The target is an acyl carrier protein from Actinomycetes.

Target sequence: MTSPHTVEHTVLTVLSQILATTADDLRANPVLANYEWDSYSSLEALAQLESDLGIRFDLRAFNAASTVDDVIALAA

Starting minibinder sequence: QSRQERLKEFAKDILERLKSEMFEIAREIEELMKSGPPSTSHPSPIEELKFEYKAFYFYYKDLKDFLSEVSDDEEEEEEDEEEIEKFWNYFSKL

Folding the sequences together gives this model.
């Protein structure tokens, strides 16, 4: 079982790397559309998060996510 | 074992998952059309499903383009492609 801190840390780490920003920036500005969030960056995020967390996301829910918090909630 | 090979294999897996989701969305739309008049609540369920199908359709096309550029295995089932395009054309008219 993955703790909430580990999930949040993993999501912030992965997204900050893919979107070329910092975890602090993502916390302050969590709307993904403010970054270069497109088909390819979301594919990379999906691949890395599923691997790191050992999960498979619901693709309909992942595609509907608009904020970092949405992604964290889906991973929990 | 290369990073590129891992992404290629993951993209193939996602392509199959997208096709499965698109077929499910199409079935949901068909079931709603059979159920009689939809709710007047906004957004309507059928409009939401159409937008989901459209989003997955373009993601599916992007992944196919990616795989054709990095891989020579284009052994996708022709029946799946035809069905996806059929639903796309049909839903564009709704």

All structures and binding effects described here were predicted by computation, not measured.

## Step 1: Y59E and L63V

The starting design served as the first reference. On its second helix, Y59 rested against target S39 and L63 against target L43. The predicted effect of Y59E with L63V was neutral. Both new side chains only grazed the target, while binder I14 gained contact with target L59, perhaps compensating. Neither edit was kept.

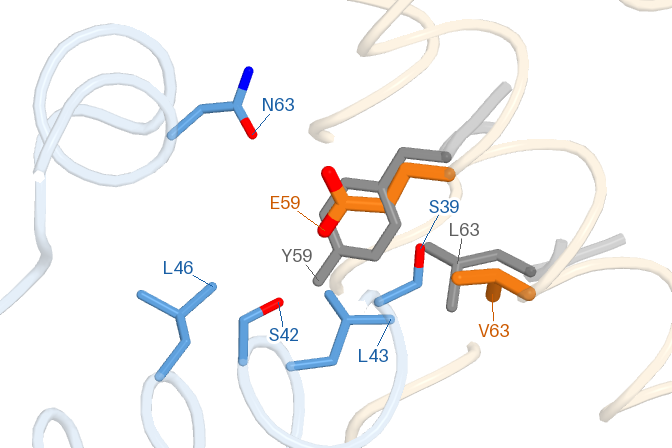
Y59E and L63V near target S39, L43 and N63, with old side chains gray, new ones orange and target residues blue. Only one of the repeated predictions is pictured each time, with dashes for its possible hydrogen bonds; the discussion ignores those that don't recur across predictions.

## Step 2: Y59T

Threonine replaced the binder tyrosine beside target S39. The model suggested that Y59T did not affect recognition, and the reference stood. T59 lay against target L43 instead, apparently an even trade.

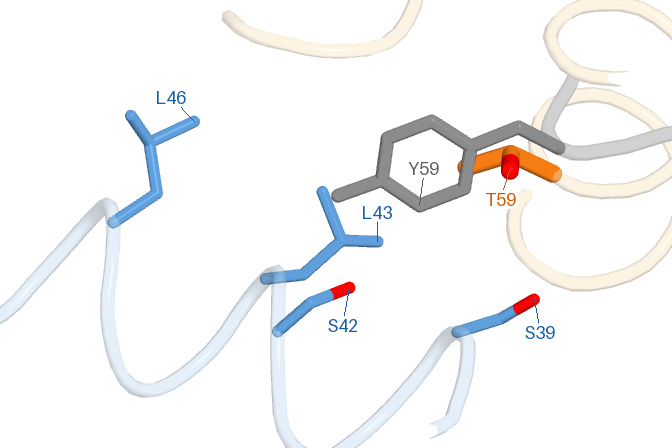
Y59T beside target S39 and L43.

## Step 3: L7Y and E21Y

On the binder's first helix, L7 had no consistent partner, and E21 touched target R60 near the like-charged target D58. Incorporating L7Y and E21Y was predicted to reduce affinity, so both were dropped. The binder could no longer be placed reliably, leaving no contacts to implicate either tyrosine.

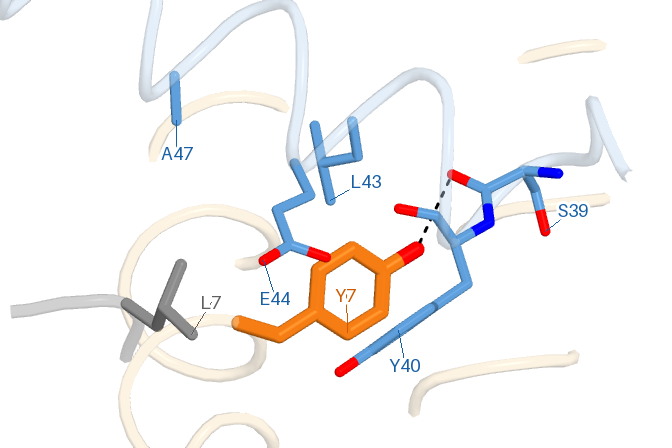
L7Y near target Y40, L43 and E44.

## Step 4: L7M, R17W, L49Q and Y59L

Binder R17, on the first helix, formed a salt bridge with target E50, hydrogen-bonded to the target F57 backbone, and lay along target L59 and the like-charged R56. Binder L49 brushed target R60, Y59 met target S39, and L7 was unengaged. The computed effect of the four edits was strongly detrimental, and they were discarded. No dependable binding mode emerged. Losing the arginine's polar contacts was a plausible cause, though not isolated here.

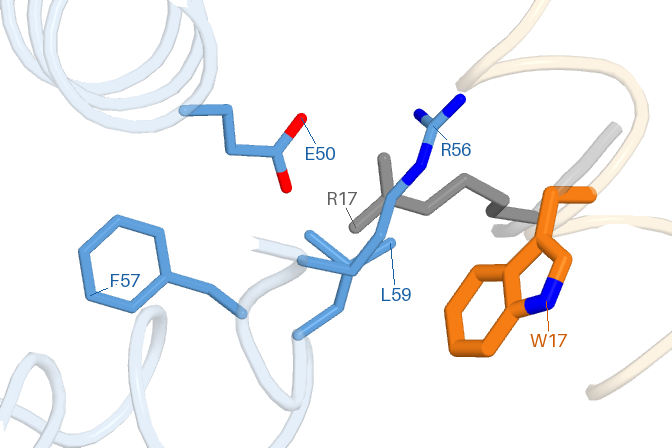
R17W among target E50, R56, F57 and L59.

## Step 5: F10K and F56K

Lysines replaced binder F10, which covered target L43, L46 and A47 from the first helix, and F56, which met target L59, R60 and N63 from the second. The model suggested that the pair severely hindered recognition, and it was rejected. The binder's placement became uncertain, possibly because positive charges now faced a hydrophobic patch and target R60.

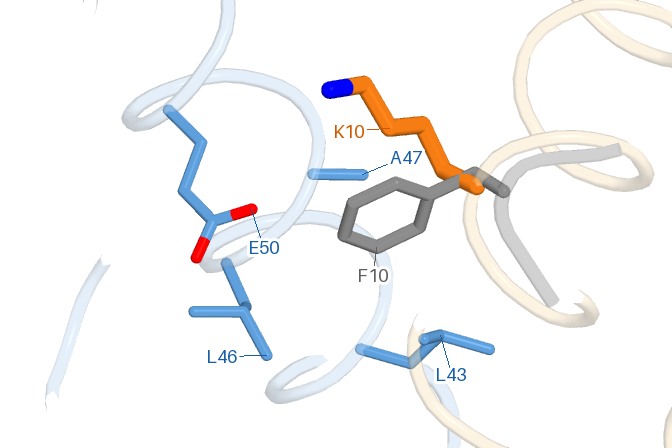
F10K facing target L43, L46 and A47.

## Step 6: R17M

This edit alone removed the binder arginine linking target E50 and the F57 backbone. Incorporating R17M was predicted to lower affinity, so arginine stayed. The complex again lacked a reliable arrangement. Methionine offers a long nonpolar chain but cannot reproduce either polar contact, which suggested that those contacts helped position the binder.

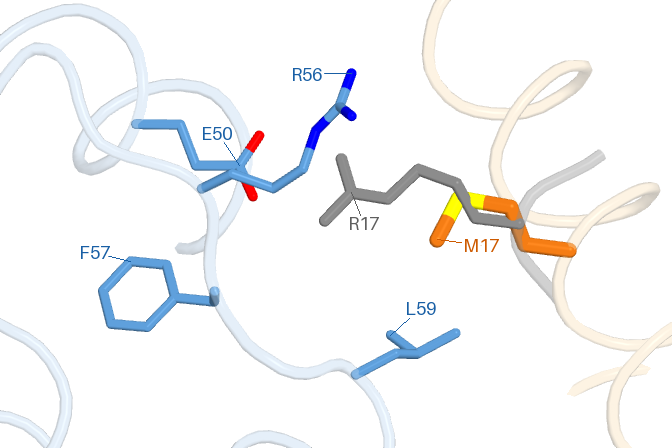
R17M near target E50, F57 and L59.

## Step 7: D13E

Binder D13, on the first helix, formed a salt bridge with target R56. The modelled effect of D13E was neutral, and it was not adopted. Glutamate kept the bridge, the flexible side chains presumably absorbing the extra length.

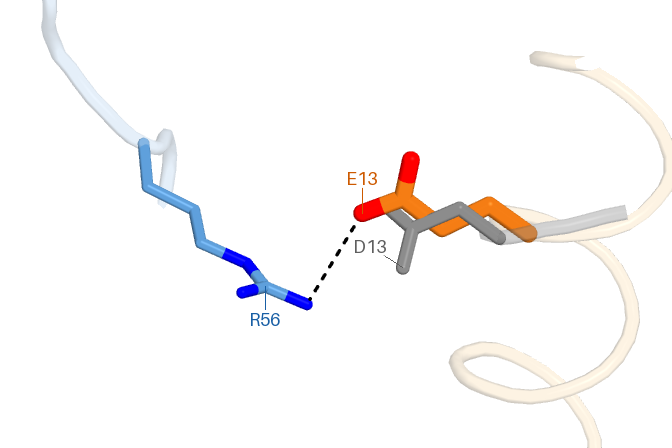
D13E opposite target R56.

## Step 8: R17Q, I25M, F56L and Y59L

Binder R17 held target E50 and F57, I25 skimmed target R60, F56 covered target L59, R60 and N63, and Y59 met target S39. The model suggested that the four edits together left recognition about the same, and none was kept. Q17 lost the arginine's polar contacts, and binder D13 lost its bridge. However, M25 settled against target R60, L56 retained target N63, and binder I14 and L18 reached target L59. Improved packing may have offset the polar losses.

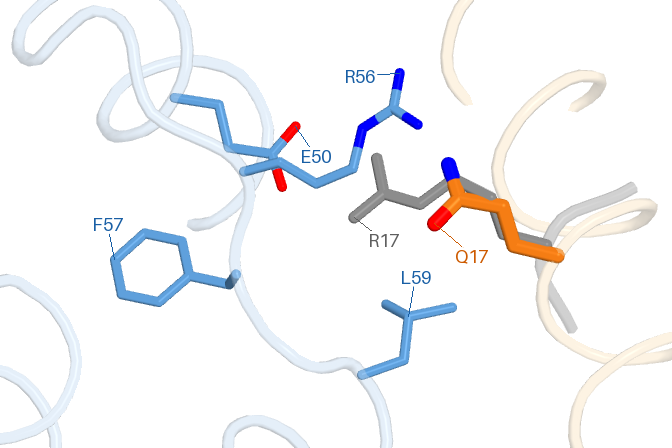
R17Q beside target E50, R56 and L59.

## Step 9: F10M

Methionine replaced the binder ring over target L43, L46 and A47. Incorporating F10M was not expected to alter affinity, and the reference remained. M10 kept only target A47, while binder I25 gained contact with target R60 and Y59 a hydrogen bond to target N63. The ring therefore seemed replaceable.

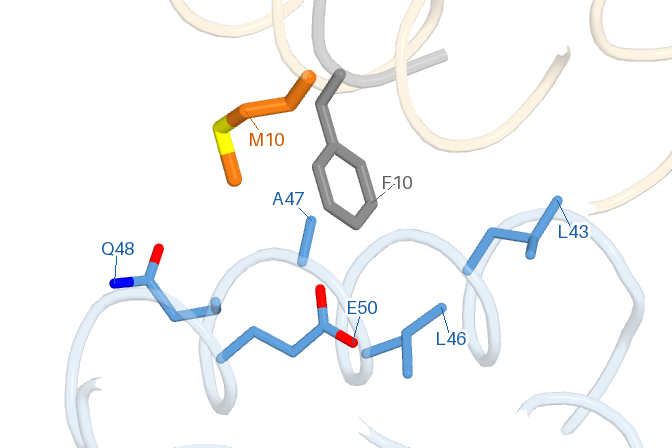
F10M over target L43, L46 and A47.

## Step 10: L63K

Binder L63 leaned on target L43. The predicted effect of L63K was neutral, so leucine stayed. Lysine preserved that contact, probably through its aliphatic stem, and hydrogen-bonded to the side chain and backbone of target S39. Contacts elsewhere were both gained and lost, with no evident net benefit.

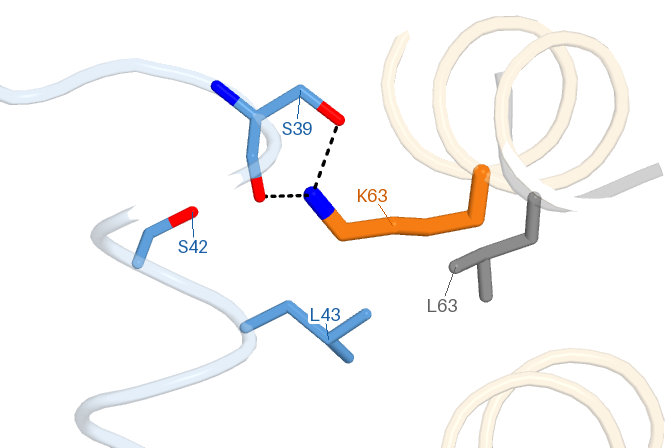
L63K beside target S39 and L43.

## Step 11: D13Q

Glutamine removed the binder charge paired with target R56. The model suggested that D13Q made little difference to recognition, and it was set aside. Q13 found no lasting partner, implying that this salt bridge contributed little.

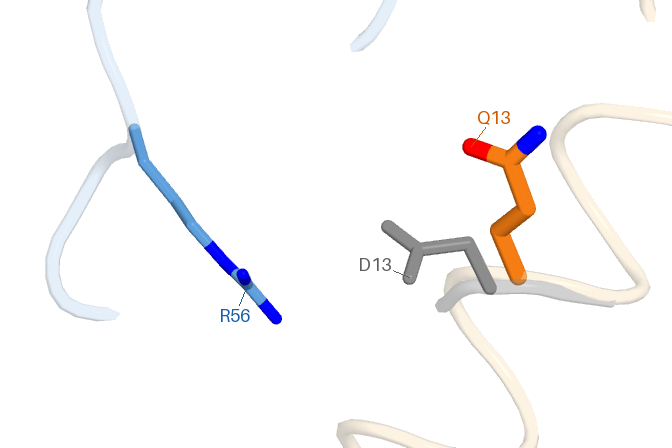
D13Q near target R56.

## Step 12: F56L

Binder F56, lying against target L59, R60 and N63, now became leucine on its own. Incorporating F56L was predicted to boost affinity greatly, and this became the reference. L56 retained target R60 and N63, while binder L7, A11 and I14 gained contacts with target Y40, L43 and L59, respectively. The smaller hydrophobic side chain probably let the first helix seat more closely. In step 8, the accompanying edits had apparently masked this benefit.

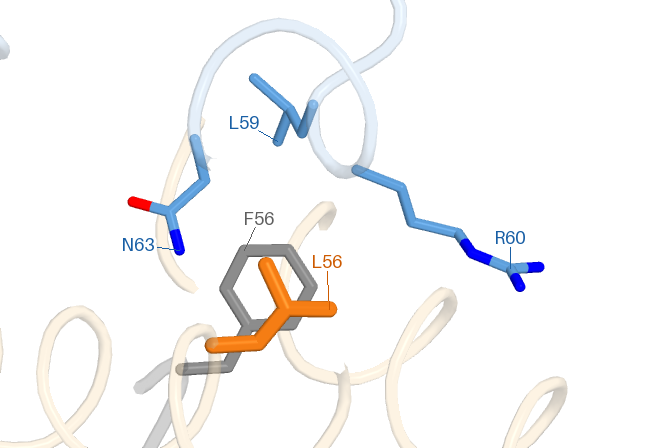
F56L against target L59, R60 and N63.

## Step 13: Q4P, F10L, E16K and A55G

In the new reference, binder F10 touched target L43, L46, A47 and E50, and the A55 backbone hydrogen-bonded to target N63. Binder Q4 and E16 had no steady partners. The computed effect of these edits was detrimental, and they were dropped. G55 kept the hydrogen bond, but L10 held only target A47, and binder L7, A11 and I14 lost contacts. The first helix seemed less well seated, though no single edit could be blamed.

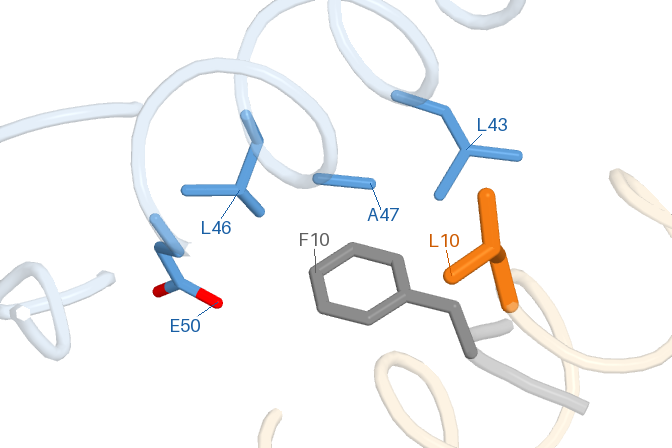
F10L near target L43, A47 and E50.

## Step 14: R3A, Q4Y, L7V and F66Y

Binder L7 and F66 both met target Y40 and L43, with L7 also reaching E44. Binder R3 grazed target E44 and Q48, and Q4 was free. The model suggested that the four edits hindered recognition, so the reference held. A3, Y4 and V7 made no stable contact, and Y66 only brushed target Y40. Thinner packing around target Y40 and L43 was the likely cost.

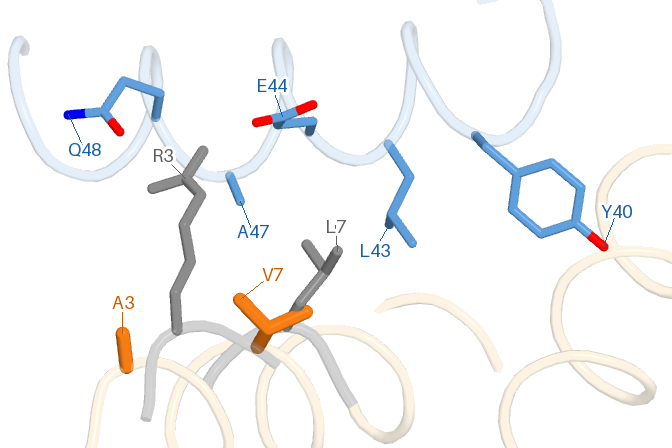
L7V and R3A near target Y40, L43, E44 and Q48.

## Step 15: Y59W and K86E

Binder Y59 touched target S39 and hydrogen-bonded to the target L43 backbone, while K86, on the third helix, had no regular partner. Incorporating Y59W and K86E was predicted to reduce affinity, and the pair was rejected. W59 spread across target S39, L46, L59 and N63 without that hydrogen bond, and E86 remained unengaged. The contacts did not clearly explain the decline.

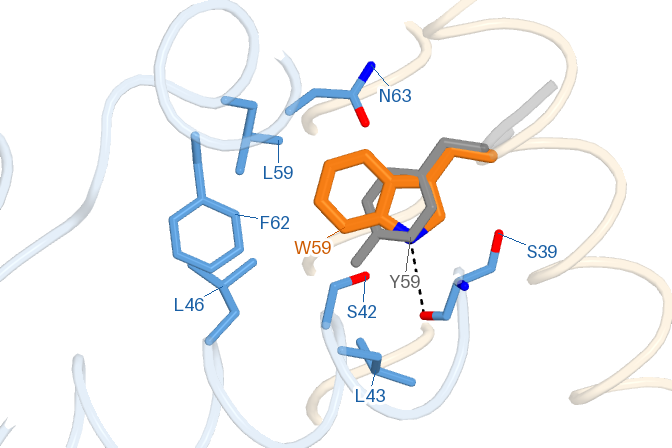
Y59W among target S39, L46, L59 and N63.

## Step 16: F10Q, A55G, Y59W and E75D

Binder F10 covered the patch around target L46, A55 bonded to target N63, and Y59 engaged target S39 and L43. Binder E75 sat in a loop without steady target contact. The predicted effect of the combination was favorable, and it became the reference.

This time W59 hydrogen-bonded to the target S39 backbone and nestled among target S39, S42, L43, F62 and N63. Q10 touched target L43 and A47, G55 kept its backbone bond, and binder R3 and R6 gained salt bridges to target E44. The contrast with step 15 suggested that the tryptophan's fit depended on the accompanying edits, although none could take sole credit.

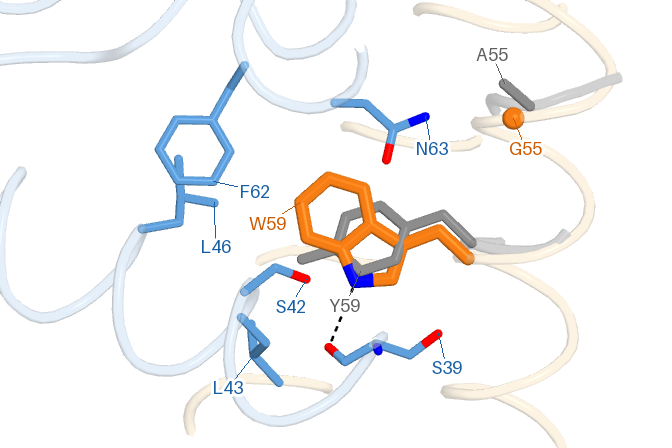
Y59W and A55G with target S39, S42, L43, F62 and N63.

## Step 17: L7I, R17K, E21R and D62E

Binder L7 met target Y40 and E44, R17 held target E50 and F57, E21 lay against target L59 and R60, and D62 hydrogen-bonded to target S39. The model suggested that these edits greatly impaired recognition, and all were discarded. No trustworthy placement remained. Lysine may have failed to match arginine's hydrogen bonding, and R21 may have repelled target R60.

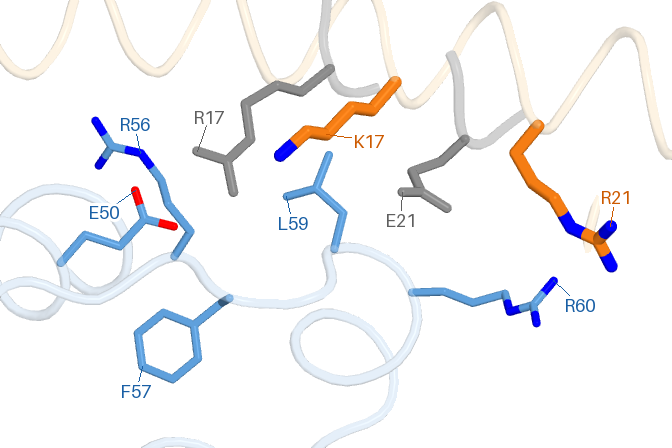
R17K and E21R near target E50, F57 and R60.

## Step 18: L7M, E21L, E24I and L56K

Binder L56 rested on target R60 and N63, E21 on target L59 and R60, and L7 on target Y40 and E44, while E24 was unengaged. Incorporating the four edits was expected to cut affinity sharply, and none survived. The binder adopted a different orientation. L21 still met target L59 and R60 and I24 skimmed R60, but M7 and K56 had no steady contact. Adding lysine and removing acids near target R60 plausibly made that region too positive.

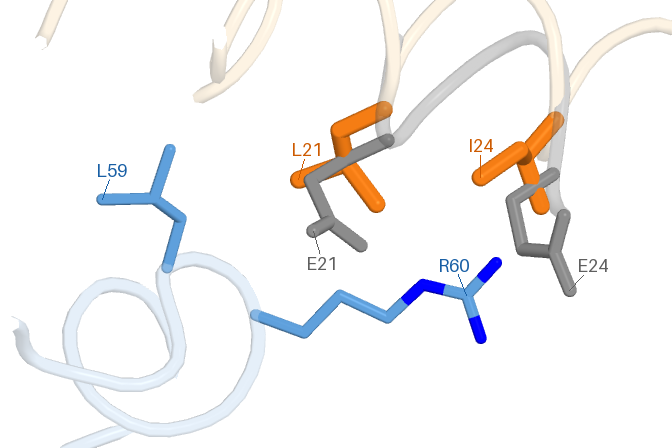
E21L and E24I beside target L59 and R60.

## Step 19: I14A and E52Q

Binder I14, on the first helix, touched target L43, L46 and L59, and E52, on the second, formed a salt bridge with target R60. The modelled effect of I14A with E52Q was favorable, and both were kept. A14 scarcely reached target L43, while Q52 lay against target R60 and hydrogen-bonded to it, and binder E21 gained a salt bridge to the same arginine. That rearrangement may have outweighed the lost packing, or alanine may have relieved crowding; the edits were not tested separately.

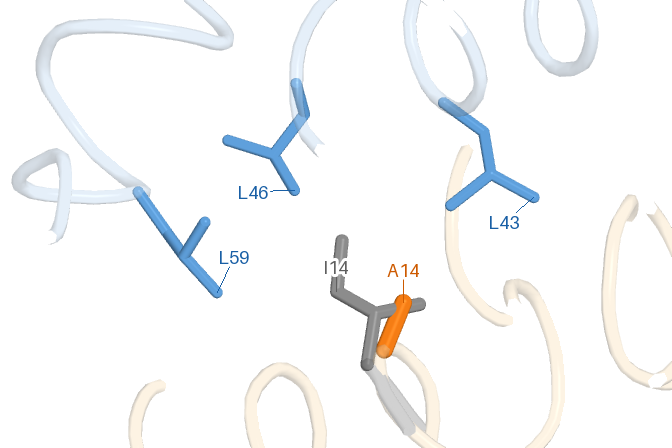
I14A facing target L43, L46 and L59.

## The final design

Step 19 gave the best design, predicted to bind far better than the start and with a confidently modelled interface. It carried F10Q, I14A, E52Q, A55G, F56L, Y59W and E75D.

Final sequence: QSRQERLKEQAKDALERLKSEMFEIAREIEELMKSGPPSTSHPSPIEELKFQYKGLYFWYKDLKDFLSEVSDDEDEEEEDEEEIEKFWNYFSKL

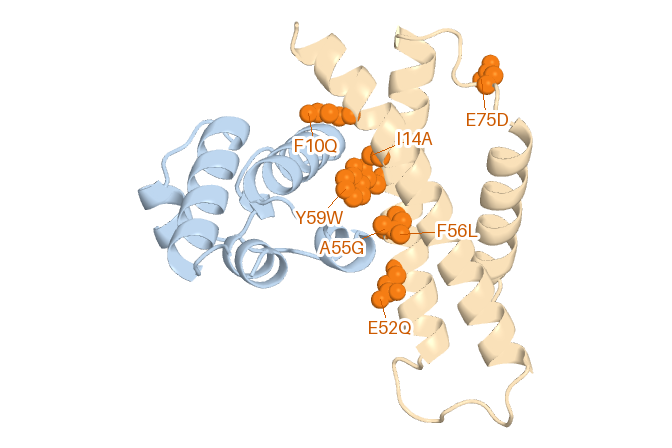
The final complex, with the target pale blue, the binder pale orange and side chains that differ from the start as orange spheres.

## What this target wants from a binder

The predictions favored two binder helices fitted closely over target L43 and L59, with side chains that were not simply as large as possible. Leucine instead of phenylalanine at binder position 56 was the clearest single gain. Glutamine at 10, alanine at 14 and tryptophan at 59 appeared in favorable combinations, although the tryptophan seemed to depend on its company. Binder L7, L63 and F66 supplied nonpolar packing around target Y40, L43 and E44, and binder D62 hydrogen-bonded to target S39.

Around this core, the predictions favored complementary polar groups: binder R17 for target E50 and the F57 backbone, binder R3 for target E44, and binder E21, E28 and Q52 around target R60. The salt bridge from binder D13 appeared dispensable. The predictions argued against hydrophobic replacements for binder R17 and, on evidence from combined edits only, against trimming the packing near target Y40 or placing positive charge at binder positions 10, 21 and 56.